# Tuning a nanobody against a bacterial MarR-family regulator

The nanobody covers a patch of helices and short loops on a bacterial DNA-binding transcriptional regulator of the MarR family. Phenylalanine, tryptophan and isoleucine give this surface a hydrophobic character, with glycines, polar groups and charges around them. All structures and binding outcomes here are computational estimates, and none has been measured.

Target sequence: MTAQITYNECIVFLLAKANQKAQKNLKKRMKSFGLTTVQGLILGAIYEDNGLTASEIGQRLVLDNATVSGVLDRLIDGGWITKKSDENDRRVQRILLTEQANASIVNELIQVRSDANEETMNNLSLEERVLLKRLLRDLE

Starting nanobody: QVQLVESGGGLVQPRGSLRLSCAASGFTIRNIIISWYRQAPGKEREMVSTILVDGRPINYSDSVKGRFTISRDNAKNTVYLHMNSLKPEDTAVYYCNAPWKSNGPWGQGTQVTVSS

Predicted complex (target, then binder):
Amino acid sequence: MTAQITYNECIVFLLAKANQKAQKNLKKRMKSFGLTTVQGLILGAIYEDNGLTASEIGQRLVLDNATVSGVLDRLIDGGWITKKSDENDRRVQRILLTEQANASIVNELIQVRSDANEETMNNLSLEERVLLKRLLRDLE
Amino acid sequence: QVQLVESGGGLVQPRGSLRLSCAASGFTIRNIIISWYRQAPGKEREMVSTILVDGRPINYSDSVKGRFTISRDNAKNTVYLHMNSLKPEDTAVYYCNAPWKSNGPWGQGTQVTVSS
Repeated sequence: MTAQITYNECIVFLLAKANQKAQKNLKKRMKSFGLTTVQGLILGAIYEDNGLTASEIGQRLVLDNATVSGVLDRLIDGGWITKKSDENDRRVQRILLTEQANASIVNELIQVRSDANEETMNNLSLEERVLLKRLLRDLE
Repeated sequence: QVQLVESGGGLVQPRGSLRLSCAASGFTIRNIIISWYRQAPGKEREMVSTILVDGRPINYSDSVKGRFTISRDNAKNTVYLHMNSLKPEDTAVYYCNAPWKSNGPWGQGTQVTVSS
């Protein structure tokens, strides 16, 4: 006989609460940059692999095309990225960091992401953090 | 009309000070990172400093750190570059740039000349 799950043991509730904490911690640190959490993640991906297409960004971050397109438009409007036609296929648009969004600033964003992760998981041991990340990936 | 207008340049003695202004019209700078650049004769344009949305400065070049301060006043739609302890090497045309919508405007620049 399977025990009934109360609402506070439901994985939907547990993940929502954990996500709220994670989002809050990252959002407060993104404030000086004028960025949302998703914008920060996308900038990090572009820094790690400059010249990705919007489709490649969506694949890497598991985001749908509409979400990626909207976020890229906001990042362009804010001065963080530009689009440039591919040298070999003018139909392909590659996403590049602006000169203003240089490696030093994006490295700071990556460090901010690490600090937010630390605060979110500060009640967990190192071993528990590793296990948590592995288990979350297994749920995908 | 979307434009940026730089002002405040001029001739100044070494160790002097100037405040440059970059006034935007036709768009708001409130949500845009803004940069100052400079170009000396015979040199490539270089970034001087960038200011984030909430006013935190970044990207100060090593040659200006501690001497120049970038700031913004969103209510006046204007960015400033406060230049102190000026040196002859600071002689250049100073530009501001707002990379709004990828094709955001550059101003026409303001000349700063530091005499010997």

Numbering runs sequentially along each chain, without an antibody numbering scheme. At the start, the binder's CDR1 residue I33 lies against target G79 and W80, while CDR2 spans target S32 to G34, I105 and E108. CDR3 and the framework meet the area around target Q100. Each candidate mutates the current lead, initially this starting design, and is compared with it.

## 1. P99L and K101G

With P99L and K101G in CDR3, the nanobody is predicted to bind much more tightly. Binder P99 touches target G79 and Q100; leucine keeps both and reaches W80, A101 and I105. Binder K101 only grazes target I76, and glycine makes no consistent contact.

The pose also shifts. Binder I33 gives up target G79 and a backbone hydrogen bond with G78, but gains F33 and I105. In the binder's framework, Y37 loses its hydrogen bond to target E99, and M47 picks up target S104. Wider hydrophobic packing by leucine is a plausible explanation, though glycine could help by loosening the loop, and neither mutation is tested alone. Both carry forward in the current lead.

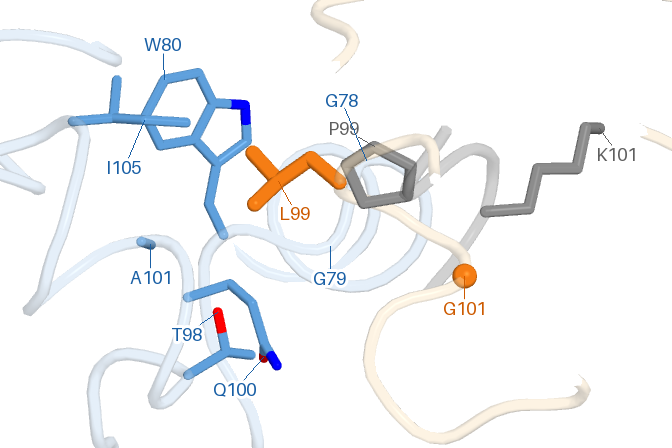
P99L and K101G near target G79, W80, Q100 and I105, with the old binder laid onto the new pose, old side chains in gray, new ones in orange and target residues in blue. Here and below, any dashes link polar atoms that lie close in one sampled model; only those that persist from model to model count as bonds in the text.

## 2. D54E

The CDR2 mutation D54E underperforms in silico. Binder D54 rests against target S32 and hydrogen-bonds to it. Glutamate still touches S32 and reaches K31, but loses that bond. Elsewhere, binder G101 gains a backbone hydrogen bond with target D77, and binder S102 leaves target Q100. The charge is the same, so the extra methylene probably puts the carboxylate out of position. D54 stays.

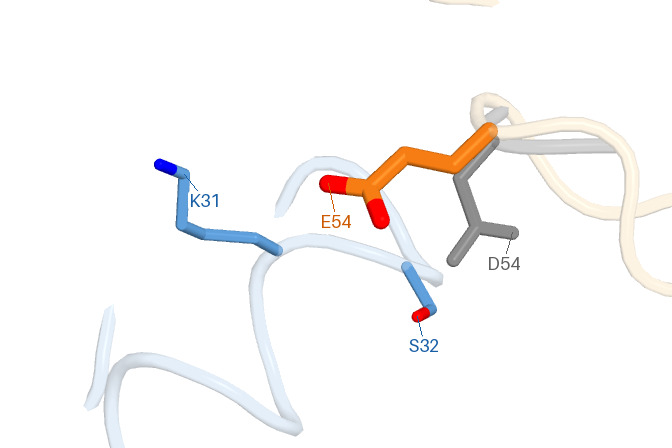
D54E beside target K31 and S32.

## 3. I33M

Changing CDR1 by I33M gives much weaker predicted binding. Methionine touches the same target residues as isoleucine: F33, W80 and I105. The losses appear elsewhere, between binder V53 and target G34 and between binder S102 and target Q100. The contacts hardly explain so large a drop, although a flexible, unbranched chain may brace this hydrophobic cluster less well. The current lead keeps I33.

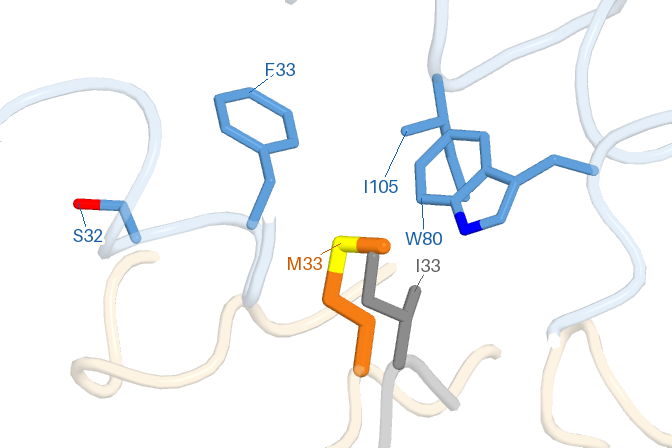
I33M among target F33, W80 and I105.

## 4. I58P

I58P, in CDR2, underperforms by a wide margin in silico. Binder I58 lies against target I105 and E108, whereas the proline candidate has no reliable pose from which to read contacts. Proline shortens the hydrophobic reach, removes a backbone NH and constrains the chain, any of which could unsettle this part of CDR2. The mutation is dropped.

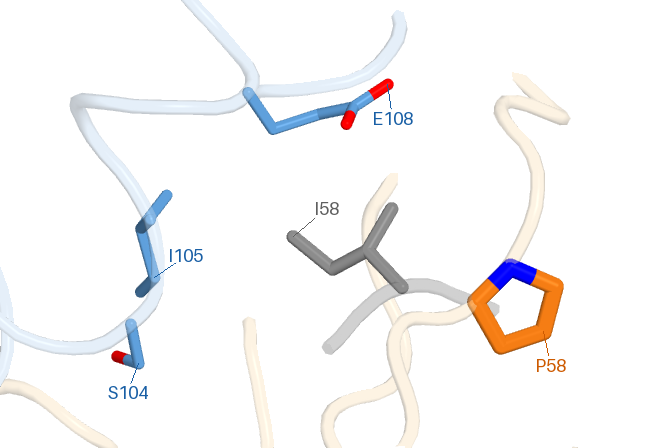
I58P near target S104, I105 and E108, with the candidate laid onto the earlier design's pose.

## 5. I33L and S102H

The candidate carrying I33L and S102H is predicted to bind more weakly. Leucine at binder position 33 keeps target F33 and W80 but misses I105. In CDR3, binder S102 lies against target Q100, while histidine merely brushes target T82. Moving the branch point from isoleucine's position to leucine's may spoil the fit, but both sites lose a contact and either could be responsible. Neither mutation is kept.

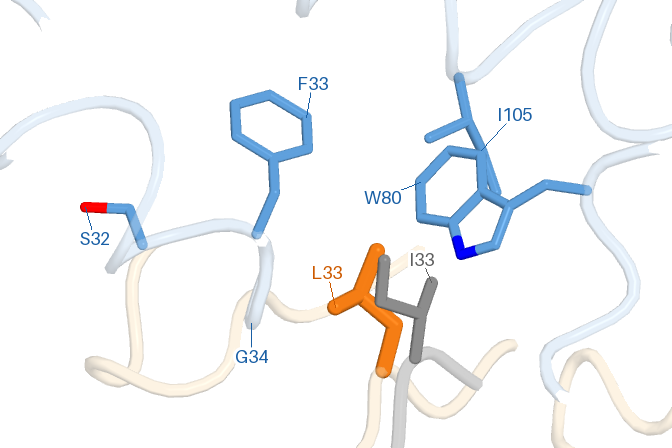
I33L near target F33, W80 and I105.

## 6. L52Q and R56T

Predicted binding is far weaker with L52Q and R56T together in CDR2. In the current lead, binder L52 sits on target S32 and F33, and binder R56 forms a salt bridge with target E108. The candidate cannot be placed with confidence. Glutamine would bring a polar amide to an aromatic surface, and threonine has no charge to pair with the glutamate. Their separate costs are unknown, and both are discarded.

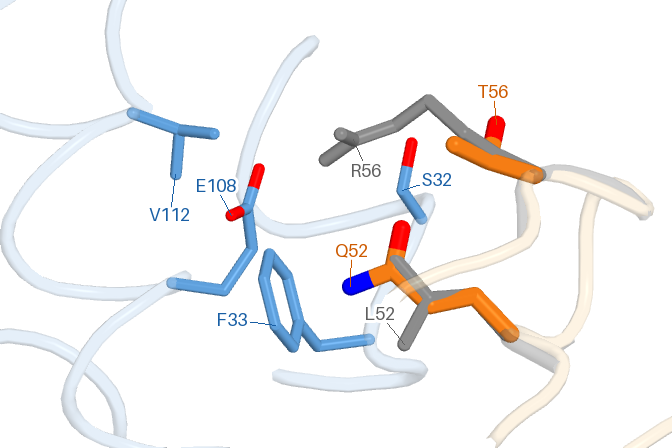
L52Q and R56T near target S32, F33 and E108, with the candidate laid onto the earlier design's pose.

## 7. L99Y

L99Y leaves the nanobody predicted to bind much more weakly. Tyrosine keeps leucine's contacts with target Q100, A101 and I105, and adds a hydrogen bond to the Q100 backbone. However, it loses target G79 and W80, and binder S102 comes away from target Q100. A flat, rigid ring seems to suit this spot less well than leucine, and the added bond does not compensate. L99 remains.

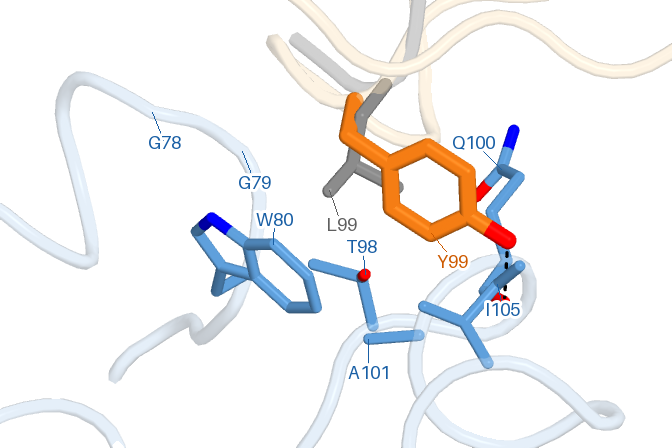
L99Y among target G79, W80, Q100, A101 and I105.

## 8. V53I and S102L

Combining V53I with S102L underperforms in silico. Binder V53 touches target S32, F33 and G34 and shares a backbone hydrogen bond with S32. Isoleucine keeps the bond and the S32 contact but loses the other two. Leucine at binder position 102 touches target Q100, just as serine does. The visible loss points to position 53, where an extra carbon may prevent close seating, though S102L cannot be cleared. The current lead is unchanged.

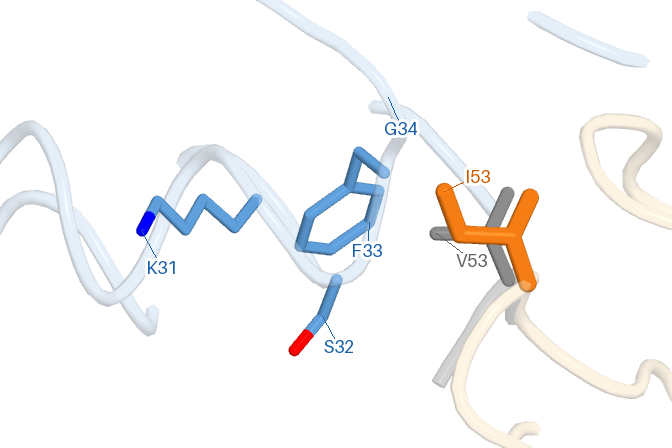
V53I beside target S32, F33 and G34.

## 9. I33F and L52Y

I33F and L52Y together are predicted to weaken binding greatly. Binder I33 and L52 both lean on target F33, with I33 also meeting target W80 and I105, and L52 meeting target S32. No trustworthy pose emerges for the candidate. Two added rings could crowd the same phenylalanine, but that is an inference from size alone. The pair is set aside.

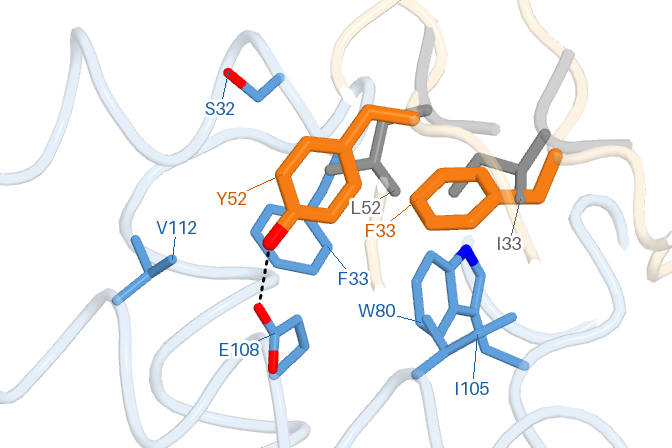
I33F and L52Y around target S32, F33, W80 and I105.

## 10. L52I

The isomer swap L52I strongly underperforms in silico. Isoleucine still touches target S32 and F33, but binder V53 loses its packing against target S32, and binder L99 loses target I105. Branching next to the backbone may nudge CDR2 and alter how the whole nanobody sits. Matching size and hydrophobicity appears insufficient here, and L52 is retained.

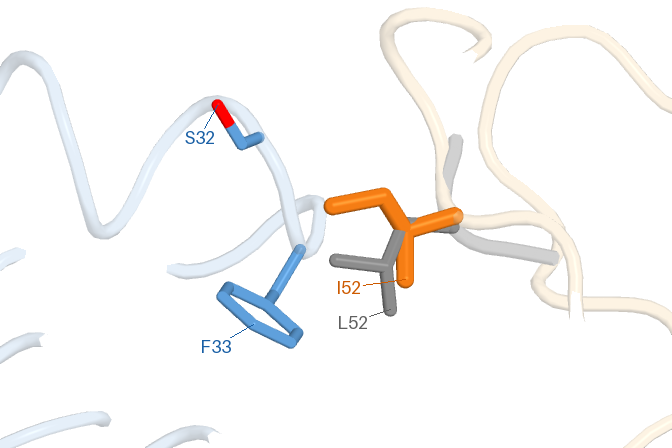
L52I against target S32 and F33.

## 11. I33T and L99M

With I33T and L99M, predicted binding falls sharply. Binder I33 and L99 share target W80 and I105 as partners in the current lead, while the candidate's placement is too uncertain to interpret. Threonine is smaller and more polar than isoleucine, and methionine is more flexible than leucine. The pair may undermine one hydrophobic patch from two sides, though neither effect is isolated. Neither goes forward.

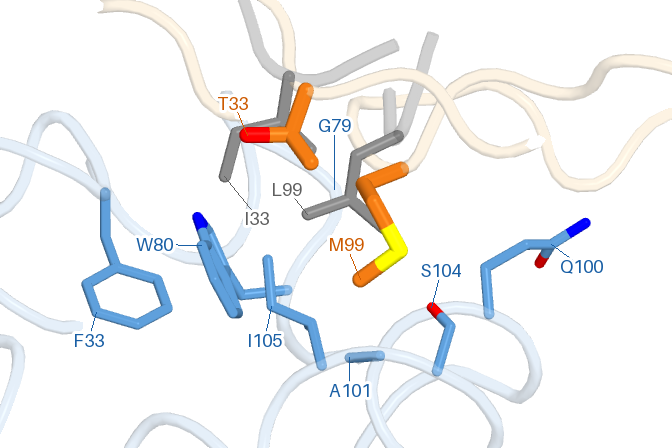
L99M and I33T near target F33, W80, Q100 and I105.

## 12. D54Y and L99F

The D54Y and L99F candidate is predicted to bind far more weakly. Tyrosine at binder position 54 touches target K31, giving up aspartate's packing and hydrogen bond with target S32. Phenylalanine at 99 keeps leucine's target partners except G79.

Binder G101 and S102 gain backbone hydrogen bonds to target Q100, but binder T50 loses target I105, and binder V53 loses target F33 and G34. The result echoes D54E and L99Y, so both mutations may contribute, and both are left behind.

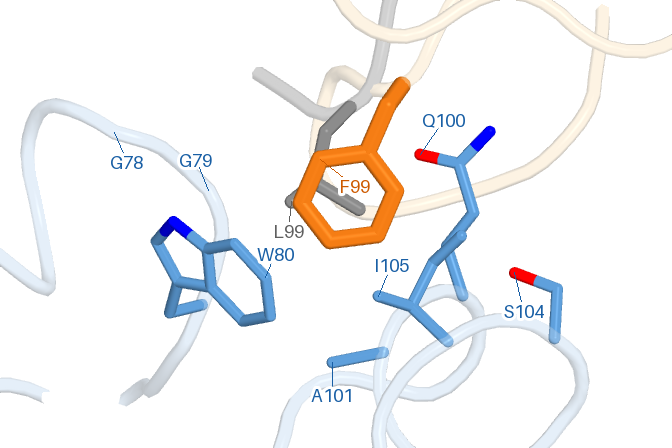
L99F among target G79, W80, Q100, A101 and I105.

## 13. W100L

W100L, in CDR3, outperforms the current lead in silico. Binder W100 rests only on target G78, whereas leucine meets target G79, W80, Q100 and A101. Next door, binder L99 gains a backbone hydrogen bond to target Q100. Some contacts go: binder I33 with target W80, binder M47 with target S104, and binder T50 with target I105.

The smaller side chain probably settles into a space that the bulky indole cannot use. W100L joins P99L and K101G in the current lead.

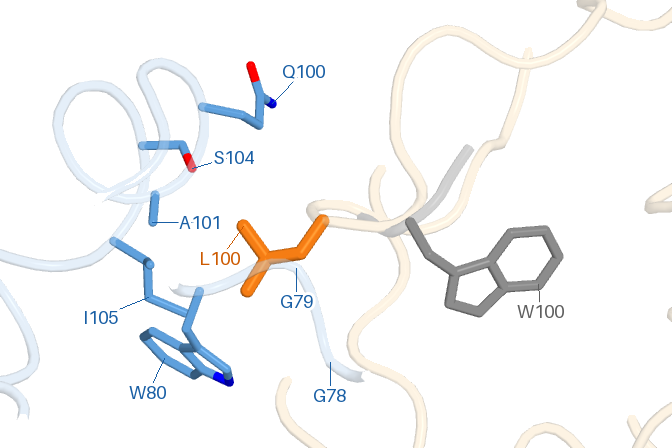
W100L near target G78, G79, W80, Q100 and A101, with the old binder laid onto the new pose.

## 14. I58P and L100I

Pairing I58P with L100I gives far weaker predicted binding. The candidate has no dependable pose, leaving it unclear what becomes of binder I58's contacts with target I105 and E108, or binder L100's with target G79, W80, Q100 and A101. I58P alone has a similar effect on the previous lead, so this says little about isoleucine at 100. Neither mutation is adopted.

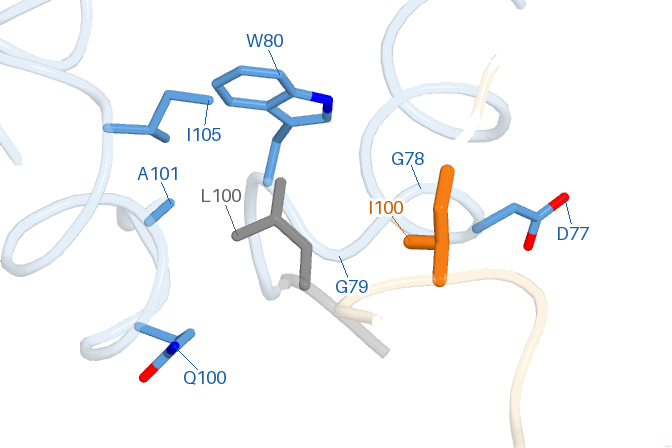
L100I near target G79, W80, Q100 and A101, with the candidate laid onto the earlier design's pose.

## 15. L52V

L52V is predicted to bind more weakly than the current lead. Valine keeps target S32 and F33, but contacts move elsewhere. Binder L100 loses target G79 and W80, and binder L99 loses its backbone hydrogen bond to target Q100. In exchange, binder I33 meets target W80, binder L99 meets target G79, and binder N97 hydrogen-bonds to target Q100. As with isoleucine, branching beside the backbone may change the seating enough to affect CDR3. L52 stays.

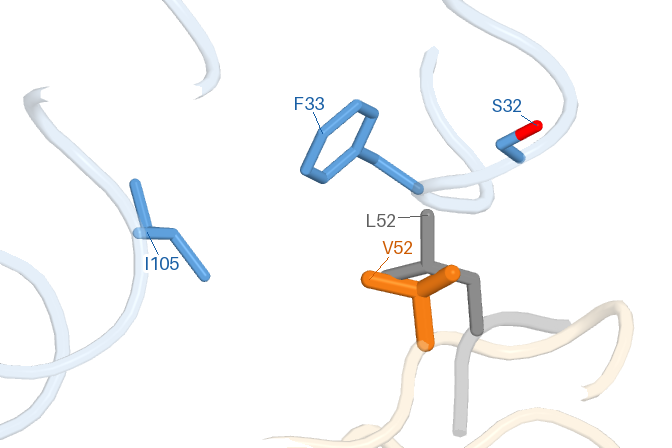
L52V near target S32, F33 and I105.

## The resulting design

The best design overall is candidate 13, carrying P99L, W100L and K101G. It is predicted to bind much more tightly than the starting nanobody, with moderate confidence in the modelled interface.

Final sequence: QVQLVESGGGLVQPRGSLRLSCAASGFTIRNIIISWYRQAPGKEREMVSTILVDGRPINYSDSVKGRFTISRDNAKNTVYLHMNSLKPEDTAVYYCNALLGSNGPWGQGTQVTVSS

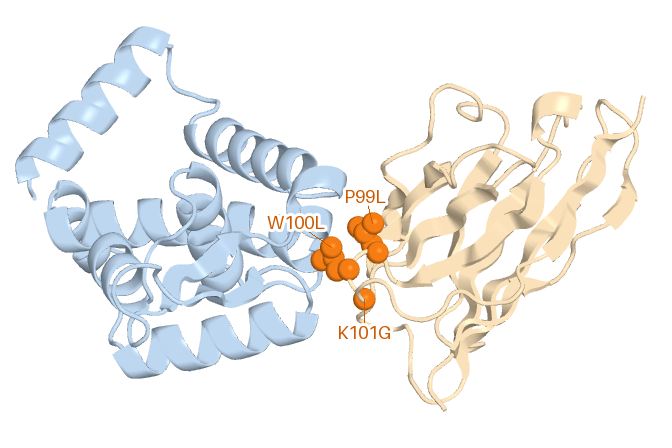
The whole final complex, with the target in pale blue, the binder in pale orange and side chains that differ from the start as orange spheres.

## What this target wants from a binder

The predictions favor closely fitting aliphatic side chains on the hydrophobic patch. Binder L99 covers target S104 and I105 and bonds to Q100 through its backbone, while binder L100 covers target G79, W80, Q100 and A101. Around target F33, the favored binder residues are isoleucine at 33, leucine at 52 and valine at 53, though the evidence for valine comes from a paired mutation. Binder I58 adds packing on target I105.

At the edges, the modelled interface favors a short aspartate at binder position 54 for target S32. It also retains the backbone bond from binder V53 to target S32, the salt bridge from binder R56 to target E108, and a hydrogen bond from binder N59 to the target's S104 backbone. The individual worth of those three is untested.

The predictions argue against aromatic rings at binder positions 99 and 100, proline at 58, methionine at 33, glutamate at 54, and isoleucine or valine at 52. Side-chain shape seems to matter as much as chemical class here, and an added hydrogen bond does not rescue the candidates that give up close packing.